# Substitutions in a minibinder against arsenate reductase

The target is arsenate reductase from a Flavobacteriales bacterium.

Target sequence: MLKATFFYLKTCDTCRRILKELSVPDGLVLREIKTSPVTPTELENIKDHFASYEELFNKRAVKFRSIDSSSFKDVDYKKLLLSDYTFLKRPVLLMEDKAFAGNSKATVLQMMLALKQK

Starting minibinder: QRRLSREEMEALERAFRRFLHIAEVELGDPEAAAMVRHFFENMSPKEIEEALEDERAYERRRRKRRKKNQ

A model of the two together, with the target as the first chain:
């Protein structure tokens, strides 16, 4: 049984393409993050696969434009990630042994390869 | 379109070999392997920059994991 979670937005074009192309395999848990924001536990499980919370952070978020981040430590990114769904990069694919975050074509290709593995 | 340094070309080659290993060895899937080859053969300038940044991030994460496992 696949143990994977796909965190996404319904309005994200990349997310829609991935879901359409993959015909969503059985056992993939879908998490729409606007209606059900990531929990602290979910964020920690994702973060364990990355070097920092900053790697998960969407710096293109409209709400970030008004925030002075010049003195940020990584904990400040964590606080923002938990405060608003717009700060998390999307999509995120979380599996037991790996995770991917973001919408670059290289990252999306890795997600597709990982999902084909089960 | 800028010229890639030797270091950048080598990073893209490492990324290519890693993705191809997954497709050919872990999946045994010729269609997946074809997708990997097509992507790396046809990257736009934007895709090249994104792939370079993704590979640098991957290598930072791998170094952190290796130190933790020692």
């Amino acid at each position: 049984m696949l143990k994977a979670t796909f965190f996404y937005l319904k309005t994200c074009d990349t997310c829609r393409r991935i879901l359409k192309e993959l015909s969503v395999p059985d056992g993939l848990v879908l998490r729409e993050i606007k209606t059900s924001p990531v929990t602290p536990t979910e964020l920690e499980n994702i973060k364990d696969h990355f070097a920092s919370y900053e790697e998960l952070f969407n710096k293109r978020a409209v709400k970030f434009r008004s925030i002075d981040s010049s003195s940020f430590k990584d904990v400040d990114y964590k606080k923002l990630l938990l405060s608003d769904y717009t700060f998390l990069k999307r999509p995120v694919l979380l599996m037991e042994d790996k995770a991917f975050a973001g919408n670059s074509k290289a990252t999306v290709l890795q997600m597709m390869l990982a999902l084909k593995q089960k | 379109q800028r010229r890639l340094s030797r270091e950048e070309m080598e990073a893209l080659e490492r990324a290519f070999r890693r993705f191809l290993h997954i497709a050919e060895v872990e999946l045994g899937d010729p269609e997946a392997a074809a997708m990997v080859r097509h992507f790396f053969e046809n990257m736009s300038p934007k895709e090249i920059e994104e792939a370079l940044e993704d590979e640098r991030a991957y290598e930072r994460r791998r170094r952190k994991r290796r130190k933790k496992n020692q």

All structures and binding effects here are computational predictions, with no experimental measurements behind them.

## Ala32→Val/Glu50→Asp

Ala32→Val/Glu50→Asp seems to hurt predicted binding badly. In the template, the best design so far, Ala32 in helix 2 grazes the target's Leu113 and Lys116, while Glu50 in helix 3 rests against its Ser104. The variant cannot be placed reliably. Valine's bulk or aspartate's shorter reach could be responsible.

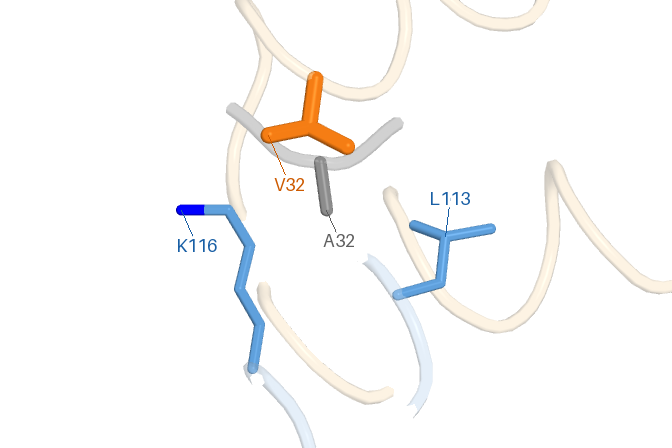
Ala32→Val near the target's Leu113 and Lys116, with the old side chain gray, the new one orange and target residues blue. Only one of the repeated predictions is pictured each time, with dashes for its possible hydrogen bonds; only those that persist from model to model count as bonds in the text.

## Leu27→Tyr/Val36→Lys

Under Leu27→Tyr/Val36→Lys, predicted affinity falls sharply. Leu27 in helix 1 lies against the target's Lys116 and Gln117, and Val36 in helix 2 against its Leu113. No dependable complex emerges for the variant. A large ring may crowd the first site, or a charge may disrupt the nonpolar second one.

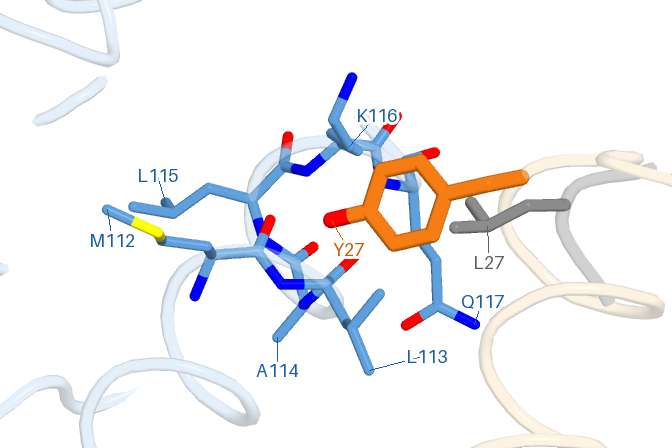
Leu27→Tyr laid onto the template's pose, beside target residues Met112 through Gln117.

## Ala23→Gly

Ala23→Gly is a heavy loss for modelled binding. Ala23 only brushes the target's Leu113, yet without its methyl group the binding mode becomes uncertain. So small a contact hardly explains this; glycine's flexibility may destabilize helix 1.

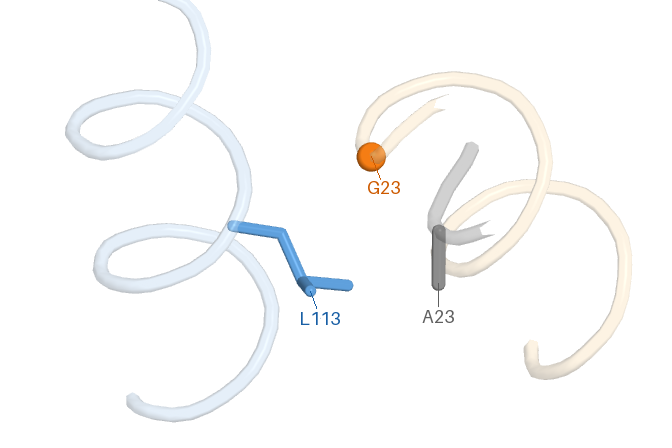
Ala23→Gly laid onto the template's pose, near the target's Leu113.

## Lys64→Gly/Arg65→Lys

Predictions place Lys64→Gly/Arg65→Lys about level with the template, which is retained. Late in helix 3, Lys64 sits near the target's similarly charged Lys47, and Arg65 skims its His49. Neither replacement keeps a lasting contact, suggesting that these positions contribute little here.

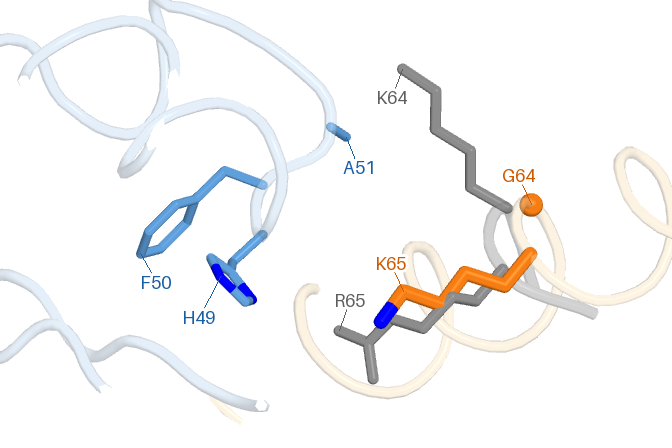
Lys64→Gly/Arg65→Lys near the target's His49, Phe50 and Ala51.

## Ile48→Arg/Asp54→Glu

Ile48→Arg/Asp54→Glu is predicted to enhance binding and becomes the template. Both positions are in helix 3, where residue 48 makes no persistent target contact before or after. Asp54 hydrogen-bonds to the target's Ser104 and Thr107, including the latter's backbone; the longer glutamate reaches Gln110 instead. That new bond may help, but arginine could also act through the binder's own structure, so neither substitution can take the credit.

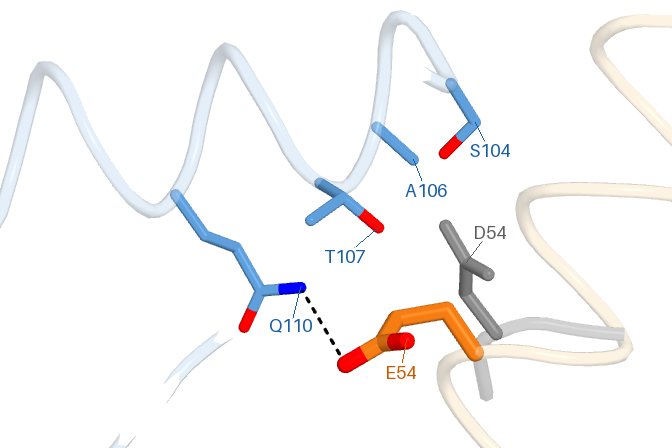
Asp54→Glu among the target's Ser104, Ala106, Thr107 and Gln110.

## Ala51→Gly

In the Ala51→Gly variant, computed binding is weaker than in the template. This helix 3 position of the binder lightly touches the target's Ala106 either way, and Glu54 even gains a hydrogen bond to the target's Thr107. The contacts do not account for the decline, but glycine may again be loosening a helix.

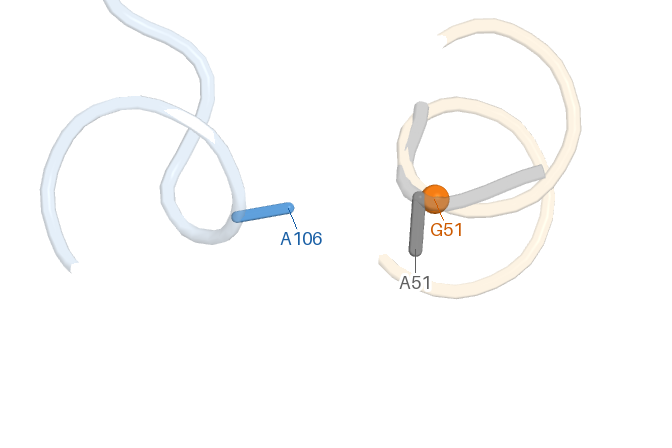
Ala51→Gly beside the target's Ala106.

## Glu26→Lys

Glu26→Lys seems neutral for predicted binding and is not carried forward. Glu26 in helix 1 hydrogen-bonds to the target's Gln117, whereas lysine finds no steady partner. The bond appears dispensable, perhaps because water satisfies these polar groups about as well.

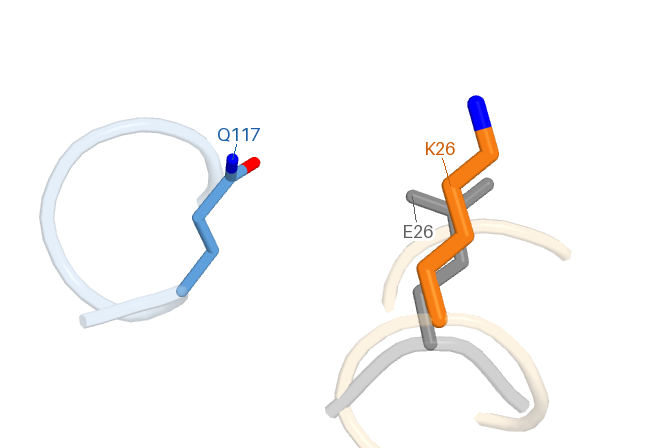
Glu26→Lys near the target's Gln117.

## Ile22→Val

Under Ile22→Val, predicted affinity rises, and the variant becomes the template. Both side chains nestle against the target's Leu113 from helix 1, valine with one carbon fewer. Meanwhile, Glu54 loses its hydrogen bond to the target's Gln110. The contacts offer no clear reason for the gain, though the smaller residue may fit more comfortably.

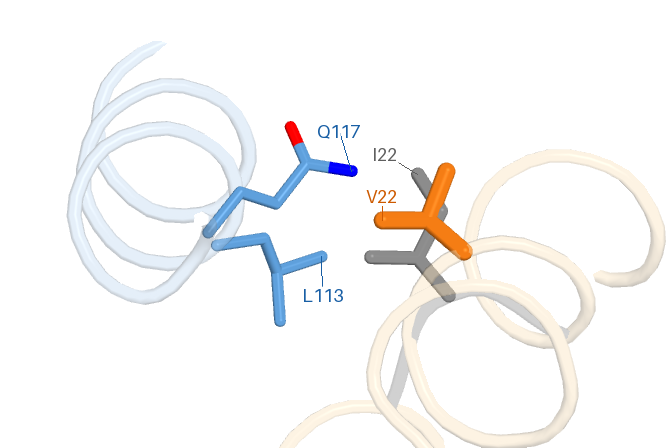
Ile22→Val beside the target's Leu113 and Gln117.

## Phe19→Lys/Ala23→Trp

Phe19→Lys/Ala23→Trp is a major setback for modelled binding. In helix 1, Phe19 covers the target's Ala106, Leu109 and Gln110, while Ala23 just reaches its Leu113. The variant has no trustworthy placement. Lysine brings charge to a largely nonpolar patch, and tryptophan probably needs more room than alanine leaves; either could be enough.

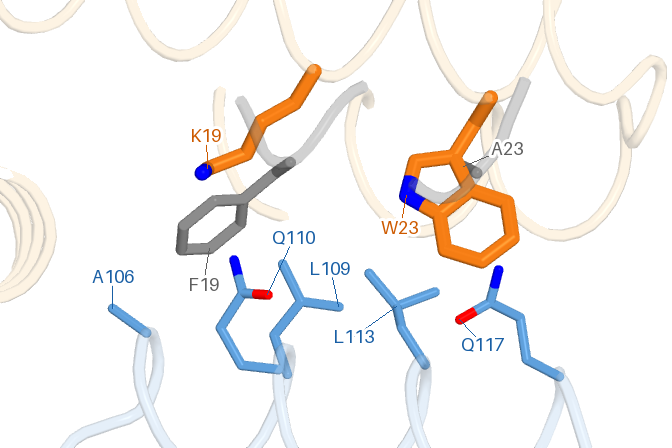
Phe19→Lys/Ala23→Trp near the target's Ala106, Leu109, Gln110, Leu113 and Gln117.

## Val36→Ile

Predicted binding puts Val36→Ile below the template. Valine leans on the target's Leu113, but isoleucine meets its Leu109 instead, and the binder's Phe19 loses contact with that leucine. The extra carbon seems to disturb a close fit, even though the side chain stays hydrophobic.

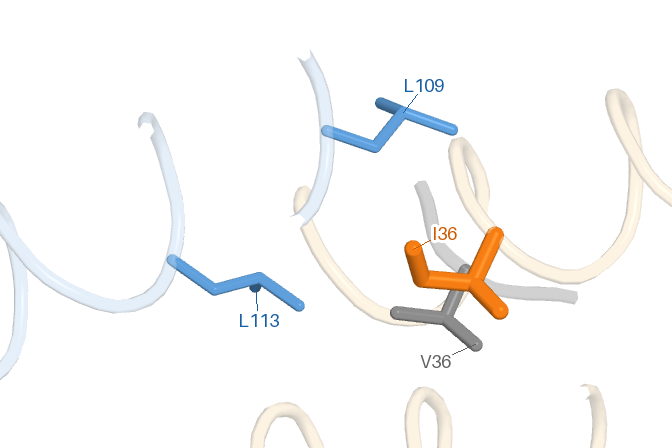
Val36→Ile by the target's Leu109 and Leu113.

## Glu47→Lys

Glu47→Lys is expected to reduce binding. From helix 3, the glutamate lies along the target's Lys105 and forms a salt bridge with it. Lysine keeps the packing but replaces attraction with like charges, the probable cause of the decline. Glu54 regains its hydrogen bond to the target's Gln110, which fails to compensate.

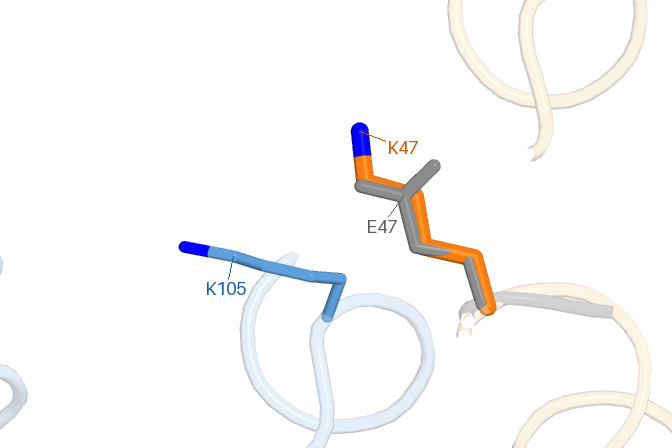
Glu47→Lys beside the target's Lys105.

## Glu54→Tyr

The Glu54→Tyr variant has a weaker modelled hold on the target than the template does. Glu54 now only skims the target's Thr107 and Gln110, whereas tyrosine presses against both and against Ala106. However, the binder loses hydrogen bonds from Arg18 to Gln110 and from Lys64 to the backbone of the target's Ala51. The ring may gain local contact by displacing interactions elsewhere.

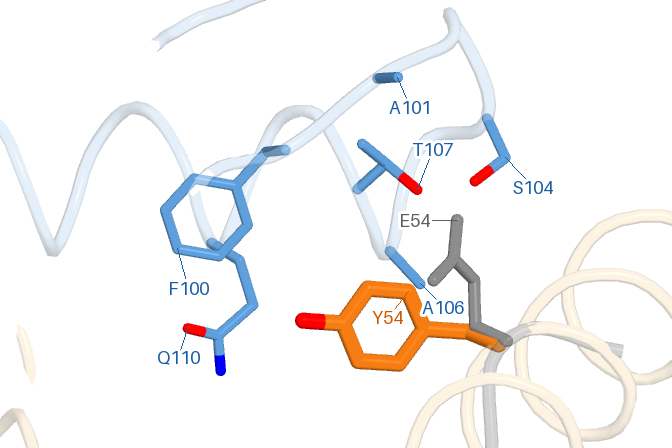
Glu54→Tyr near the target's Ser104, Ala106, Thr107 and Gln110.

## Glu47→Ile/Glu50→Thr

Glu47→Ile/Glu50→Thr appears to damage predicted binding severely. The template's glutamates supply the salt bridge to the target's Lys105 and the packing against its Ser104, and the variant's position is unresolved. Both replacements are shorter, uncharged and branched near the backbone, so lost attraction and a less stable helix 3 are both plausible causes.

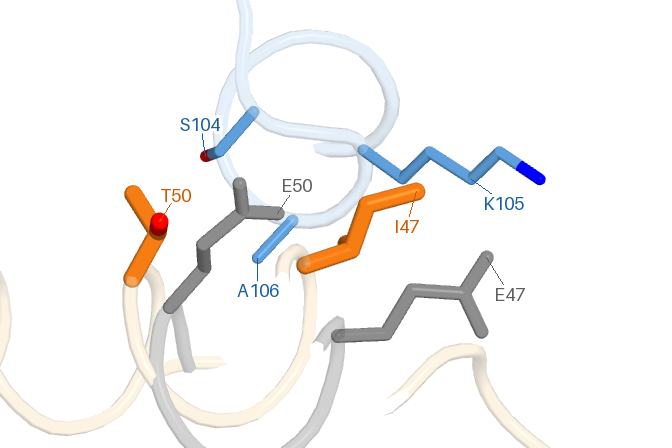
Glu47→Ile/Glu50→Thr laid onto the template's pose, near the target's Ser104, Lys105 and Ala106.

## Met35→Tyr/Arg60→Lys

Under Met35→Tyr/Arg60→Lys, predicted affinity holds roughly steady, and the template stays. Met35 in helix 2 grazes the target's Leu109 and Met112, while tyrosine settles against Met112. In helix 3, Arg60's faint contact with the target's Glu55 disappears with lysine. Both changes may be minor, or they may cancel.

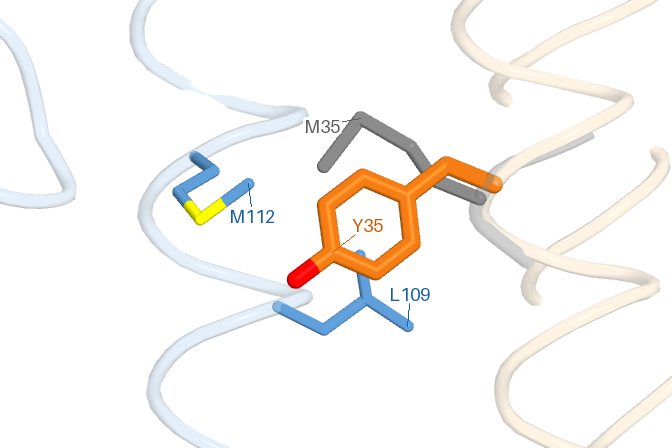
Met35→Tyr near the target's Leu109 and Met112.

## Phe19→Tyr/Phe39→Leu

Phe19→Tyr/Phe39→Leu is a loss for computed binding. Tyr19 stays against the target's Gln110 and hydrogen-bonds to it, but gives up Ala106 and Leu109. In helix 2, Leu39 keeps the phenylalanine's contacts with the target's Lys105, Ala106 and Leu109.

Elsewhere, the binder's Met35 and Val36 pick up Leu109 and Glu54 bonds to Gln110, while Val22 and Val36 leave Leu113 and Lys64 loses its backbone hydrogen bond. The rearranged packing probably fits less well, though the substitutions' effects cannot be separated.

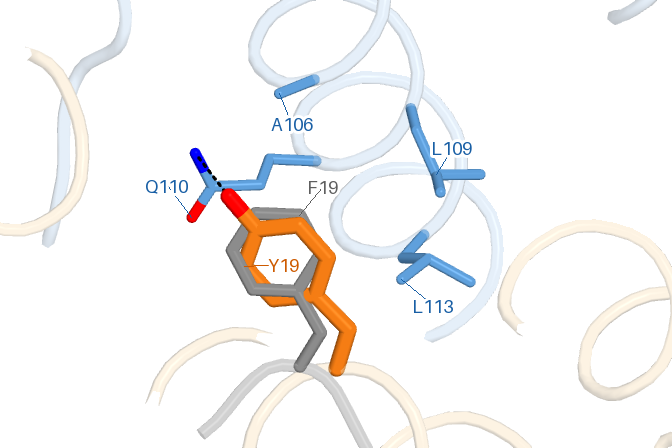
Phe19→Tyr among the target's Ala106, Leu109, Gln110 and Leu113.

## Phe19→Leu

Predictions rank Phe19→Leu below the template for binding. Leucine retains the target's Gln110 and reaches its Leu113, but abandons Ala106 and Leu109. The binder's Met35 and Val36 gain contacts with Met112 and Leu109, respectively, while Arg18 loses its hydrogen bond to Gln110 and Val22 leaves Leu113. Hydrophobicity alone seems insufficient here: phenylalanine's broad ring may keep the neighboring contacts in place.

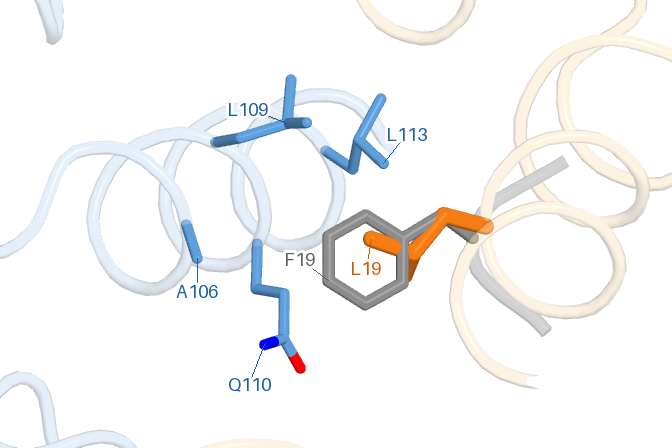
Phe19→Leu among the target's Ala106, Leu109, Gln110 and Leu113.

## The final design

The best design carries Ile22→Val/Ile48→Arg/Asp54→Glu. It is predicted to bind far better than the starting minibinder, with a confidently modelled interface.

Final sequence: QRRLSREEMEALERAFRRFLHVAEVELGDPEAAAMVRHFFENMSPKEREEALEEERAYERRRRKRRKKNQ

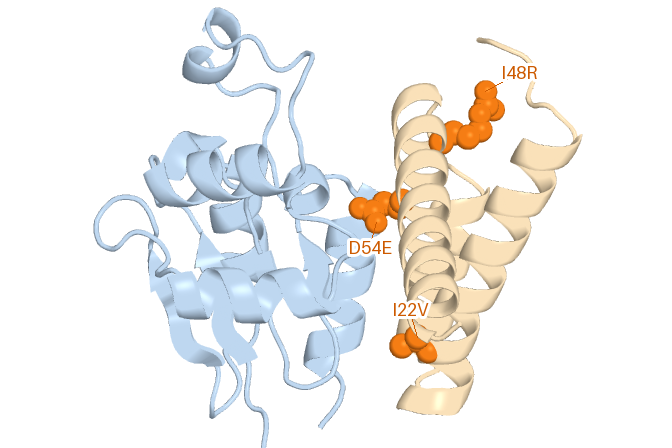
The final complex, with the target pale blue, the binder pale orange and side chains that differ from the start as orange spheres.

## What this target wants from a binder

The predictions favor closely fitted nonpolar side chains along the target helix bearing Ala106, Leu109 and Leu113. The binder's Phe19 and Phe39 cover Ala106 and Leu109, while Val22, Leu27 and Val36 meet Leu113. Phenylalanine is preferred to leucine at 19, and valine to isoleucine at both 22 and 36.

Around this patch, they favor an acidic residue at binder position 47, facing the target's Lys105. Glu50 is worth keeping, although it is only ever changed alongside another residue. Arg48 and Glu54 are favored as a pair. The model also retains Arg18's hydrogen bond to the target's Gln110, and salt bridges from Asp29 to its Lys116 and from Arg61 to its Glu55, but no substitution tests these binder residues. Positions 26, 35, 60, 64 and 65 appear more tolerant.

The predictions disfavor glycine in place of the binder's helical Ala23 and Ala51, a positive charge at 47, tyrosine at 54 and, judging from paired substitutions, charge or much extra bulk in the nonpolar patch. An added contact is no guarantee of better predicted binding, especially when it unsettles those already there.